How can a small helical protein cover exposed hydrophobic side chains while also satisfying the charges around them? That is the problem posed by this site on an HTH LytTR-type domain-containing protein from Bacillota, where strands display aromatic and aliphatic residues among acidic, basic and polar neighbours.

Target sequence: MLKLSSILYFVYCDEKVKVVVEDDLEYDVKHSLHFWESKLLSLNFFRCHKGYIVNLEKVNEIVPSFNSTAFLVLEKHKDTVPVGRKYIKAFKEIVNW

Starting minibinder, 81 residues: MPENPTLKEAEELSKDIMKMLEERFKNLGKGESPRAQRRIEPVKKEYLEDAQEDLDEMKEKFKKTGDGKELARLLRETFFN

Folding the sequences together gives this model.
């Protein structure tokens, strides 16, 4: 059973949703990103890109890109997660950026 | 950056901006896992393509209007926030 606190992000790739966790591990999970977004709404997870949901508690650095996009650098793991143009406004509000 | 670039300066700025973005994205997330690098590469490519499209549009407007001050303003707003 996965602990929520071990989750870094969800990613849609290879026609599947994968959950990336601490210690360089990942798992295929059932359901769409839309399902997980709704399921995790109150738990500090945020749909930041059409293909990604990030655990906001794991974001170490916000790297602005250009034209209302950004990349997020995660704590300890160093994985990079994108923030898409459609999501940047809501993201800024949630993190007070 | 010039306040009122010529057409030649606009082309050079466009190339310099793309080079800056490419270098920034190449250096982003050094140390991340190889699989994460592979997954983020299409997104980096998408963003670079979007940047090139924006630059091309700004250059076309500049060619039609001759307004180098407006070009410089748009470049600052979009790429140098």
């Amino acid at each position: 059973m996965l602990k929520l606190s071990s989750i870094l992000y969800f990613v849609y790739c290879d026609e599947k949703v994968k959950v990336v966790v601490e210690d360089d591990l990942e798992y295929d999970v059932k359901h769409s990103l839309h399902f997980w977004e709704s399921k995790l709404l109150s738990l500090n997870f945020f749909r930041c890109h059409k293909g990604y949901i990030v655990n906001l508690e794991k974001v170490n650095e916000i790297v602005p890109s250009f034209n209302s996009t950004a990349f997020l650098v995660l704590e300890k793991h160093k994985d990079t997660v994108p923030v898409g143009r459609k999501y940047i406004k809501a993201f800024k509000e949630i993190v007070n950026w | 950056m010039p306040e009122n670039p010529t057409l030649k300066e606009a082309e050079e700025l466009s190339k310099d901006i793309m080079k800056m973005l490419e270098e920034r994205f190449k250096n982003l997330g050094k140390g991340e896992s190889p699989r994460a690098q592979r997954r983020i590469e299409p997104v980096k490519k998408e963003y670079l393509e979007d940047a090139q499209e924006d630059l091309d549009e700004m250059k076309e407007k500049f060619k039609k209007t001759g307004d180098g001050k407006e070009l410089a303003r748009l470049l600052r707003e979009t790429f140098f926030n």

All structures and binding effects here come from evaluating computer-built complexes, and none is measured. Each variant is compared with the baseline, the best design so far. Residues belong to the binder unless identified as the target's.

The first variant combines Glu32Lys and Tyr47Arg. Glu32, in a loop, hydrogen-bonds to target Thr80 and lies near target Asp79. Tyr47, on helix 2, rests against the target's Thr69 and Phe71 and hydrogen-bonds to its Val83 backbone. Predicted affinity falls sharply. No reliable complex emerges, perhaps because arginine brings a charge onto an aromatic surface, though either swap could be responsible.

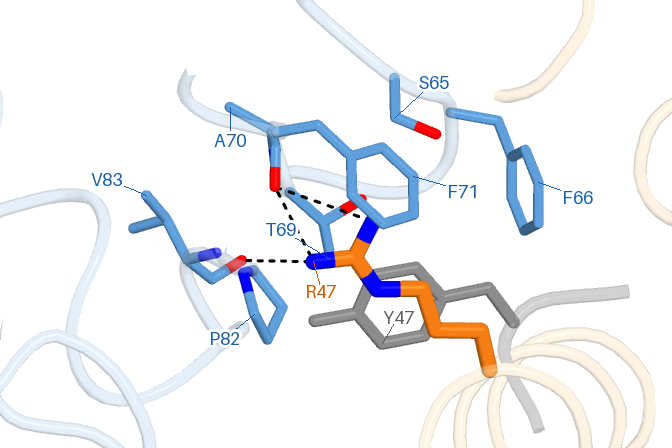
Tyr47Arg near target Thr69, Phe71 and Val83, with the old side chain gray, the new one orange and target residues blue. Only one of the repeated predictions is pictured each time, with dashes for its possible hydrogen bonds; the description keeps to bonds found in a majority of the models.

Ser33Gln and Val43Pro alter a loop serine that grazes target Asp24 and Asp79, and a helix 2 valine seated on target Pro82. The pair is predicted to weaken binding. The binder's placement becomes uncertain. Proline lacks a backbone amide hydrogen and may disturb the middle of the helix.

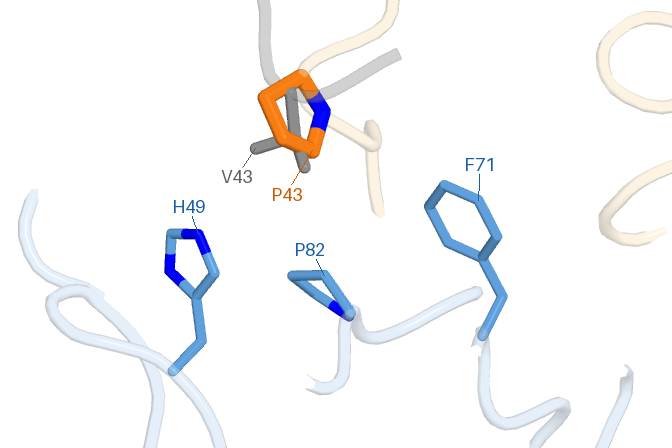
Val43Pro overlaid on the baseline pose, with target His49, Phe71 and Pro82.

Arg35Ala comes with Asn81Gln. Arg35, early in helix 2, forms salt bridges with target Asp24 and Glu26, while the terminal Asn81 has no lasting contact. This variant is expected to enhance affinity, and both swaps enter the baseline. Ala35 only brushes target Glu26, and Gln81 stays free. However, Arg39 gains a hydrogen bond to target Tyr9 and no longer sits near the positive target Lys18. Removing one arginine may let its neighbour settle better.

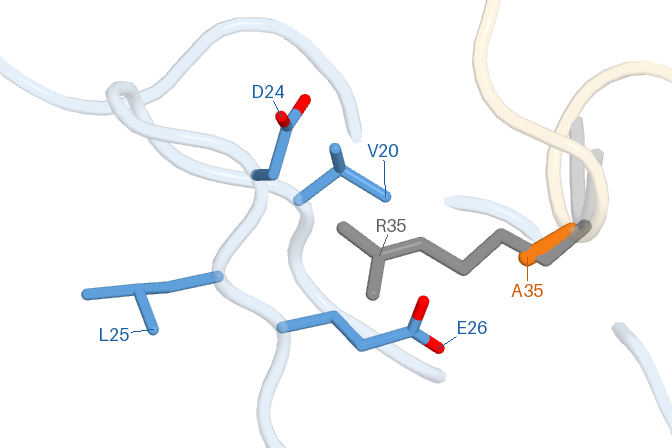
Arg35Ala beside target Asp24 and Glu26.

Next come Arg39Ile and Asp50Glu, both on helix 2. Arg39 lies across the target's Val11 and Cys13, hydrogen-bonds to its Tyr9 and pairs with its Glu26. Asp50 skims target Phe66 and Arg85. The swaps are predicted to destabilize the complex greatly. No dependable arrangement is found, plausibly because isoleucine cannot replace arginine's polar bonds.

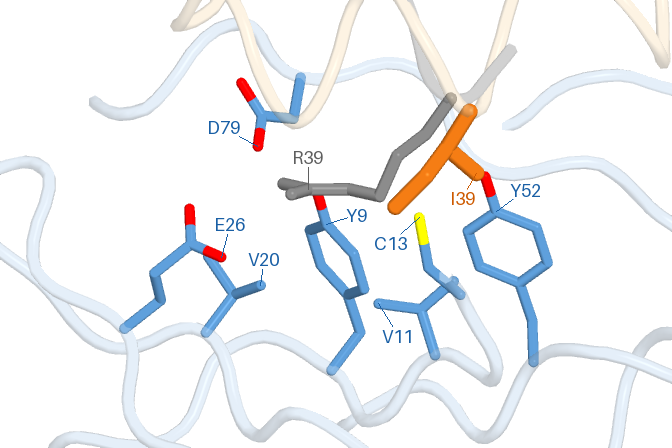
Arg39Ile overlaid on the baseline pose, with target Tyr9, Val11, Cys13 and Glu26.

Lys30Tyr and Phe79Met change a loop lysine just within reach of target Lys78 and a helix 3 ring lying against target Phe66. The variant is predicted to bind more weakly. Tyr30 makes a backbone hydrogen bond with target Lys78, and the adjacent glycines gain bonds too, but Met79 loses steady contact and helix 1 lets go of target Ser65. These losses may outweigh the loop's gains.

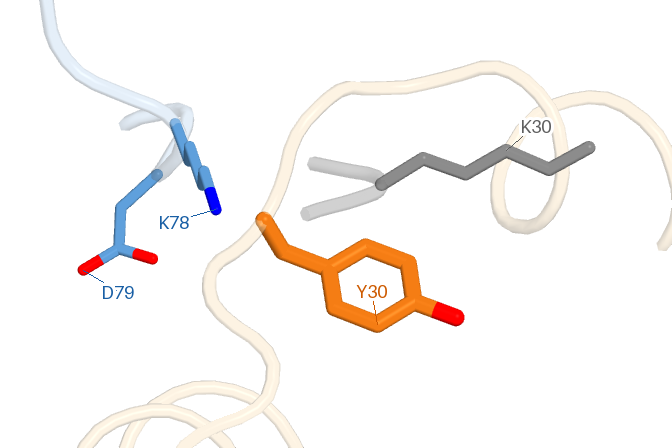
Lys30Tyr near target Lys78 and Asp79, with the old binder overlaid on the new pose.

Glu32Leu and Tyr47Lys replace the glutamate bonded to target Thr80 and the tyrosine covering target Thr69, Phe71 and Pro82. A large drop in affinity is predicted. The binder finds no clear position. Leucine's side chain cannot hydrogen-bond, and lysine is costly to bury, so both could contribute.

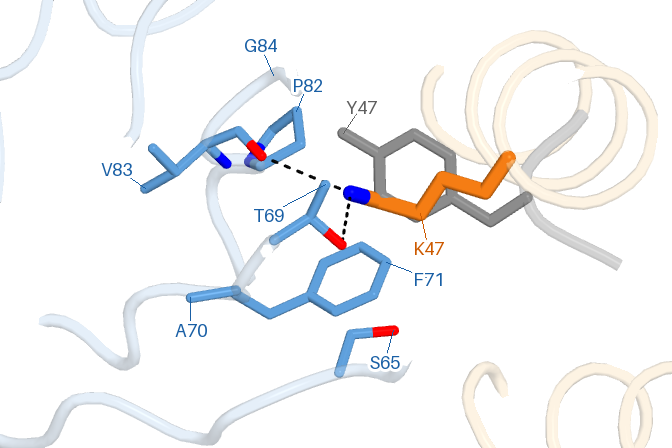
Tyr47Lys among target Thr69, Phe71 and Pro82.

Arg24Asp and Arg39Leu exchange a helix 1 arginine bonded to the backbone of target Ser65 and the arginine paired with target Glu26. Together they are expected to reduce affinity severely. No trustworthy structure results. Like isoleucine, leucine offers a hydrophobic surface at position 39 but no charged tip, a likely shortcoming.

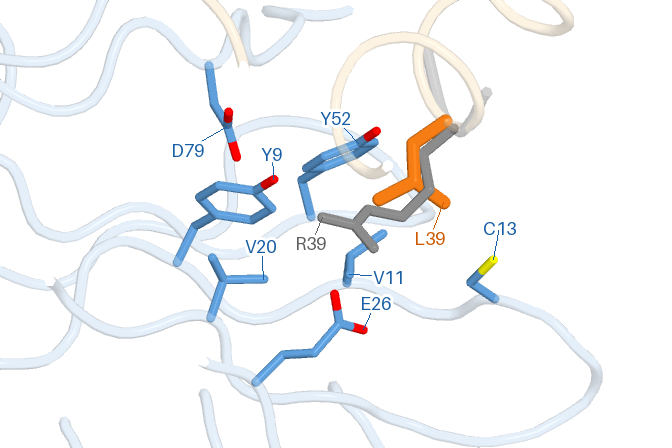
Arg39Leu overlaid on the baseline pose, with target Tyr9, Val11 and Glu26.

Ser33Arg and Val43Asn revisit the serine near target Asp79 and the valine on target Pro82. Predicted binding is much weaker. The interface is left undefined, but a polar amide is probably a poor partner for the target's nonpolar proline ring.

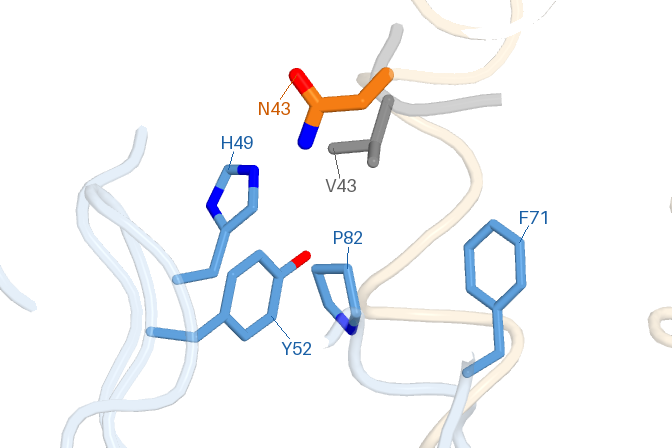
Val43Asn overlaid on the baseline pose, with target Tyr52, Phe71 and Pro82.

Phe25Asn is paired with Ala35Lys. Phe25, on helix 1, leans on target Ser65 and Phe71, whereas Ala35 hardly reaches target Glu26. Predicted affinity falls steeply, and no convincing complex forms. Asparagine may sacrifice useful hydrophobic contact, while lysine may restore unfavorable positive charge beside Arg39.

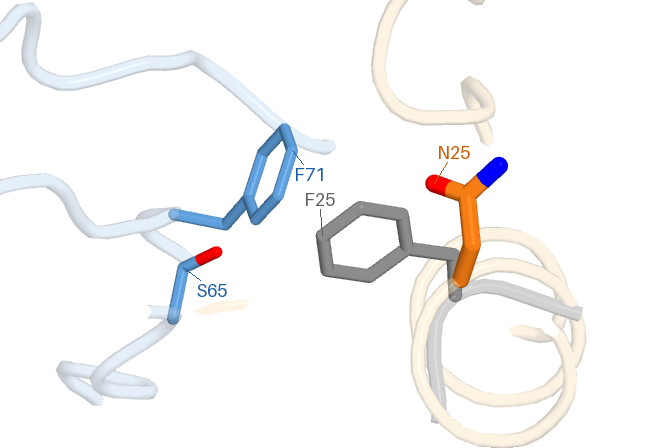
Phe25Asn overlaid on the baseline pose, with target Ser65 and Phe71.

Arg39Trp and Lys44Tyr put aromatic rings on helix 2. Arg39 links target Tyr9 and Glu26, and Lys44 touches target Phe71 in the starting design. The combination is predicted to weaken binding greatly. With no reliable geometry, one can only infer that a broad ring does not compensate for a lost salt bridge.

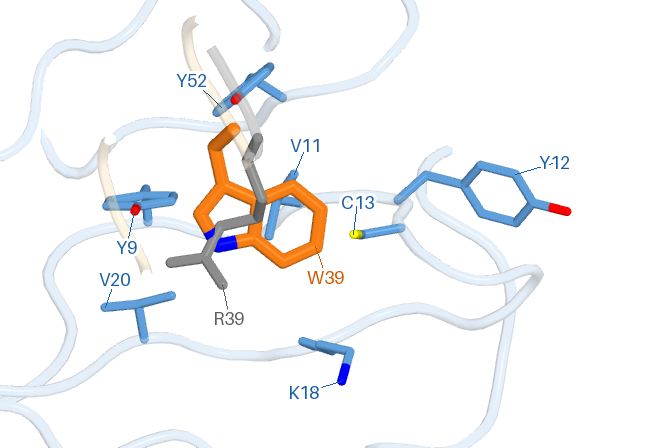
Arg39Trp overlaid on the baseline pose, with target Tyr9, Val11 and Cys13.

Leu28Met and Val43Arg affect a loop leucine nestled against target Val63, Phe71 and Thr80, and the valine over target Pro82. The complex is predicted to be far less stable. Its arrangement is unresolved. Methionine is the milder change, so suspicion falls on the long, charged arginine.

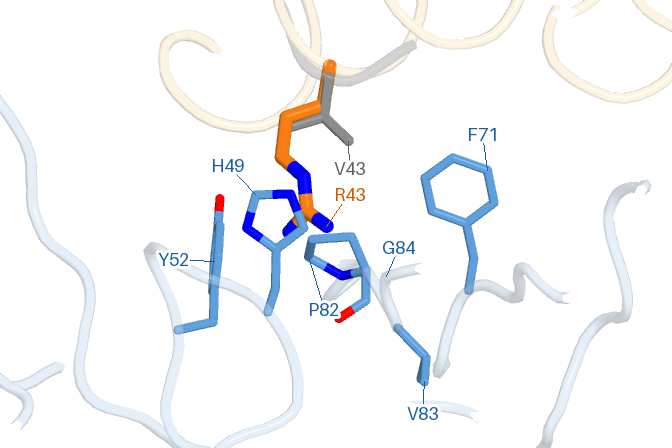
Val43Arg overlaid on the baseline pose, with target Tyr52, Phe71 and Pro82.

Gly29Glu accompanies Asp54Phe. Gly29 lightly touches target Lys78 and Thr80, while Asp54, on helix 2, hydrogen-bonds to target Asn67 and pairs with target Arg85. These swaps are expected to reduce affinity. Glu29 finds no steady partner, Phe54 settles against target Phe66, and Leu28 leaves target Phe71. The new aromatic contact apparently does not repay what is lost.

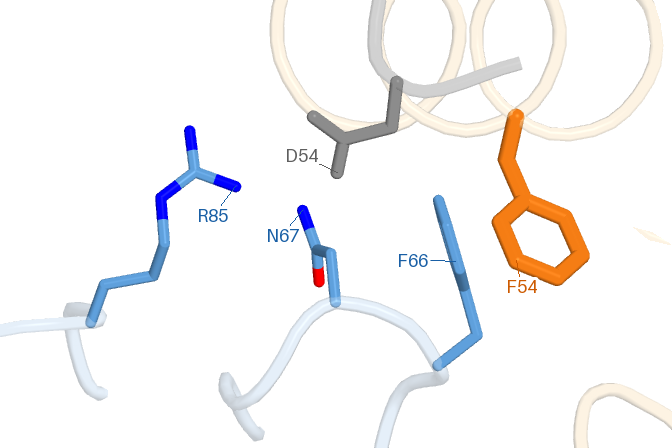
Asp54Phe beside target Phe66, Asn67 and Arg85.

Glu32His and Ile40Phe replace the glutamate bonded to target Thr80 and a helix 2 isoleucine touching target Phe71, Thr80 and Pro82. Predicted affinity is essentially unchanged, so the baseline stays. His32 keeps the hydrogen bonding without repelling target Asp79, while Phe40 retains only target Phe71. Both swaps may be tolerated, or their effects may cancel.

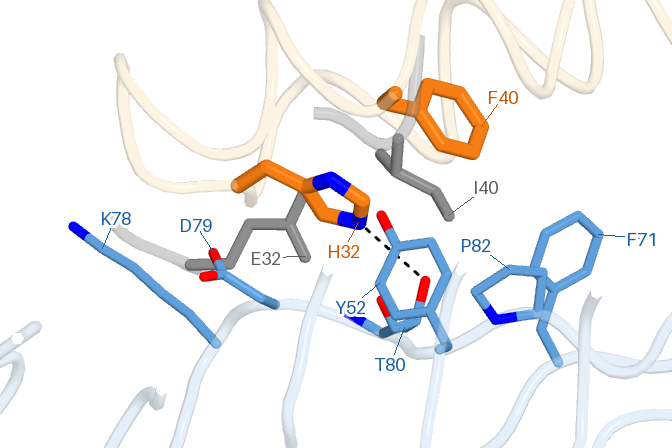
Glu32His and Ile40Phe with target Phe71, Asp79, Thr80 and Pro82.

Phe25Trp and Val43Arg enlarge the ring against target Ser65 and Phe71 and the side chain on target Pro82. This design is predicted to bind far more weakly. It has no well-defined placement. Arg43 now fares badly with different partners, adding to the case that this spot disfavors a large, charged residue.

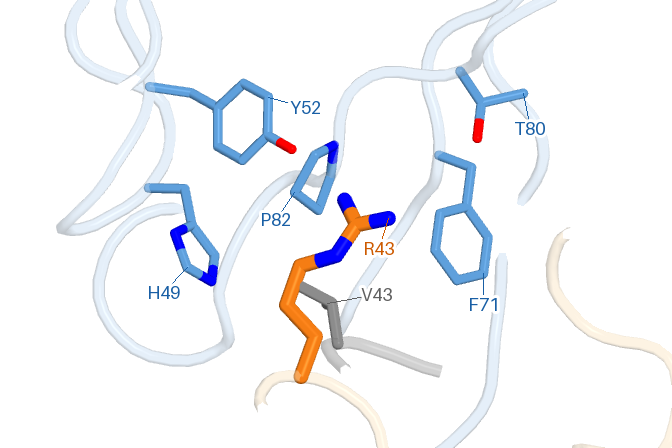
Val43Arg among target His49, Tyr52, Phe71 and Pro82.

Tyr47Met and Asp54Thr change the tyrosine spanning target Thr69, Phe71 and Pro82 and the aspartate linking target Asn67 and Arg85. They are predicted to strengthen binding greatly, and both join the baseline. Met47 gives up the bond to the backbone of target Val83 but fits against target Phe66, Thr69 and Phe71. Thr54 both hydrogen-bonds to and rests against target Asn67. Elsewhere, Phe25 shifts to target Phe66, Ser33 bonds to target Asp79, and Glu46 bonds to target His49. A flexible, uncharged chain probably suits the aromatic patch better than arginine or lysine, although the credit cannot be divided between the swaps.

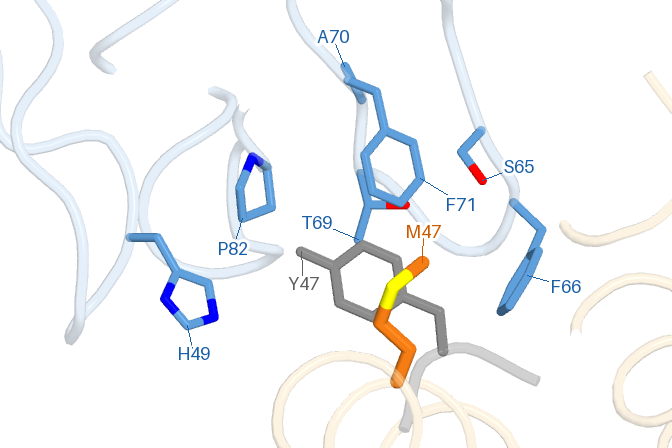
Tyr47Met among target Phe66, Thr69 and Phe71.

Phe25Ala and Arg39Glu remove the ring now on target Phe66 and reverse a charge now paired with target Glu26 and Asp79. Predicted affinity drops heavily. No credible complex is obtained, as might be expected when a carboxylate faces acidic neighbours and hydrophobic contact is also trimmed.

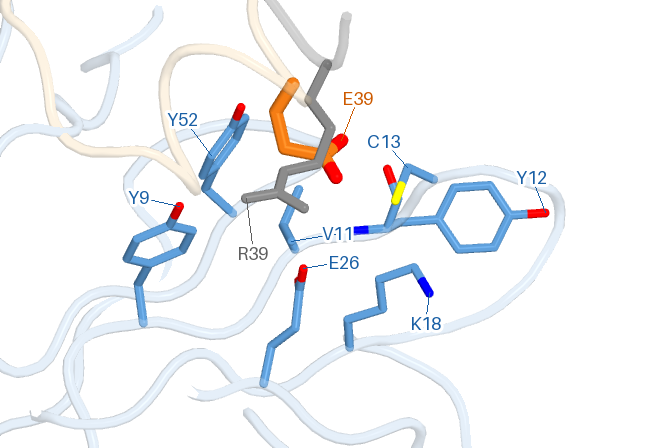
Arg39Glu overlaid on the baseline pose, with target Tyr9, Lys18 and Glu26.

Phe25Val and Ala35Pro alter the same ring on target Phe66 and the alanine grazing target Glu26. The pair is predicted to stabilize the complex greatly, and both are carried forward. Val25 still meets target Phe66, and Pro35 remains marginal to the interface. Phe79 gains target Asn67, while Met47 loses target Thr69. These small shifts do not explain so large a gain. Proline is often comfortable at the start of a helix and may help set its shape.

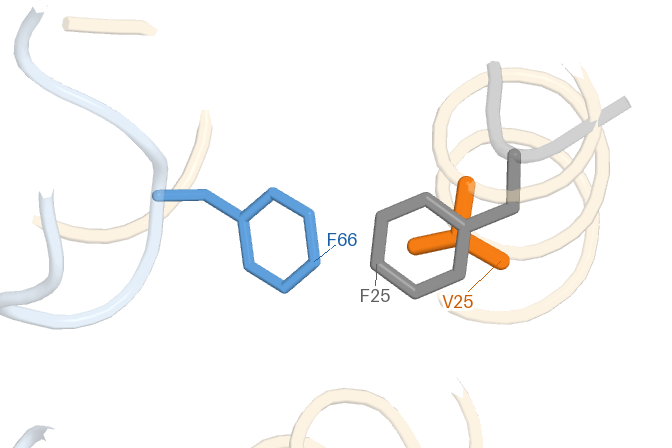
Phe25Val beside target Phe66.

Glu46Asn and Glu57Asp shorten side chains on helix 2. Glu46 touches and hydrogen-bonds to target His49 and forms a salt bridge with target Lys50, while Glu57 scarcely reaches target Arg85. Affinity is expected to fall markedly. The bound arrangement becomes uncertain, most plausibly because Asn46 lacks glutamate's reach and charge.

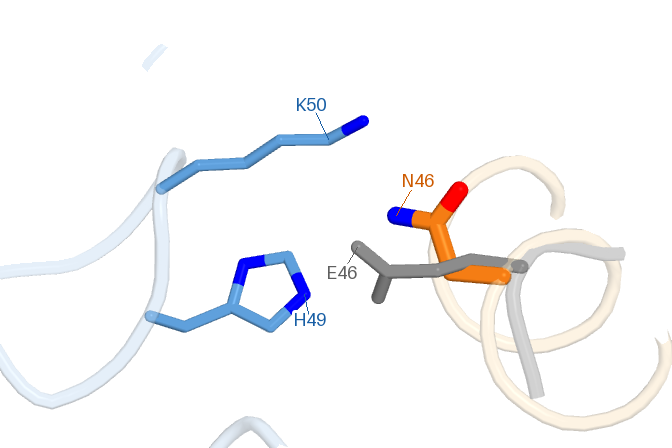
Glu46Asn overlaid on the baseline pose, with target His49 and Lys50.

The best design overall carries Phe25Val, Arg35Pro, Tyr47Met, Asp54Thr and Asn81Gln, and is predicted to bind far more tightly than the start.

Its sequence: MPENPTLKEAEELSKDIMKMLEERVKNLGKGESPPAQRRIEPVKKEMLEDAQETLDEMKEKFKKTGDGKELARLLRETFFQ

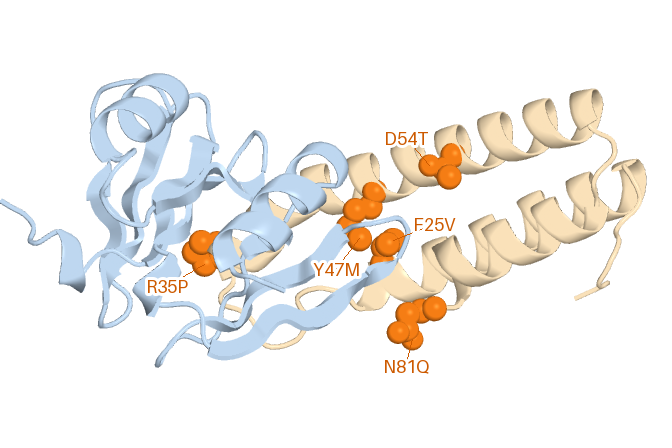
The whole final complex, with the target pale blue, the binder pale orange and side chains that differ from the start as orange spheres.

For this target, the predictions favor an uncharged, hydrophobic centre. Leu21, Val25, Met47 and Phe79 gather around target Phe66, while Leu28, Ile40 and Met47 cover target Phe71, and the compact Val43 sits on target Pro82. Neither position 25 nor 47 needs an aromatic ring.

Around that centre, they favor matched polar groups: arginine at 39 for target Tyr9 and Glu26, glutamate at 46 for target His49 and Lys50, hydrogen-bonding residues at 32 and 33 for target Thr80 and Asp79, and a small polar residue such as threonine at 54 for target Asn67. Position 35 does well with alanine or proline, despite losing its salt bridges.

The predictions argue against replacing Arg39, shortening and neutralizing Glu46, placing positive charge at 47, or putting proline, polar or charged residues at 43. Because the swaps come in pairs, these preferences remain inferences, best supported where different variants agree, as at positions 39 and 43.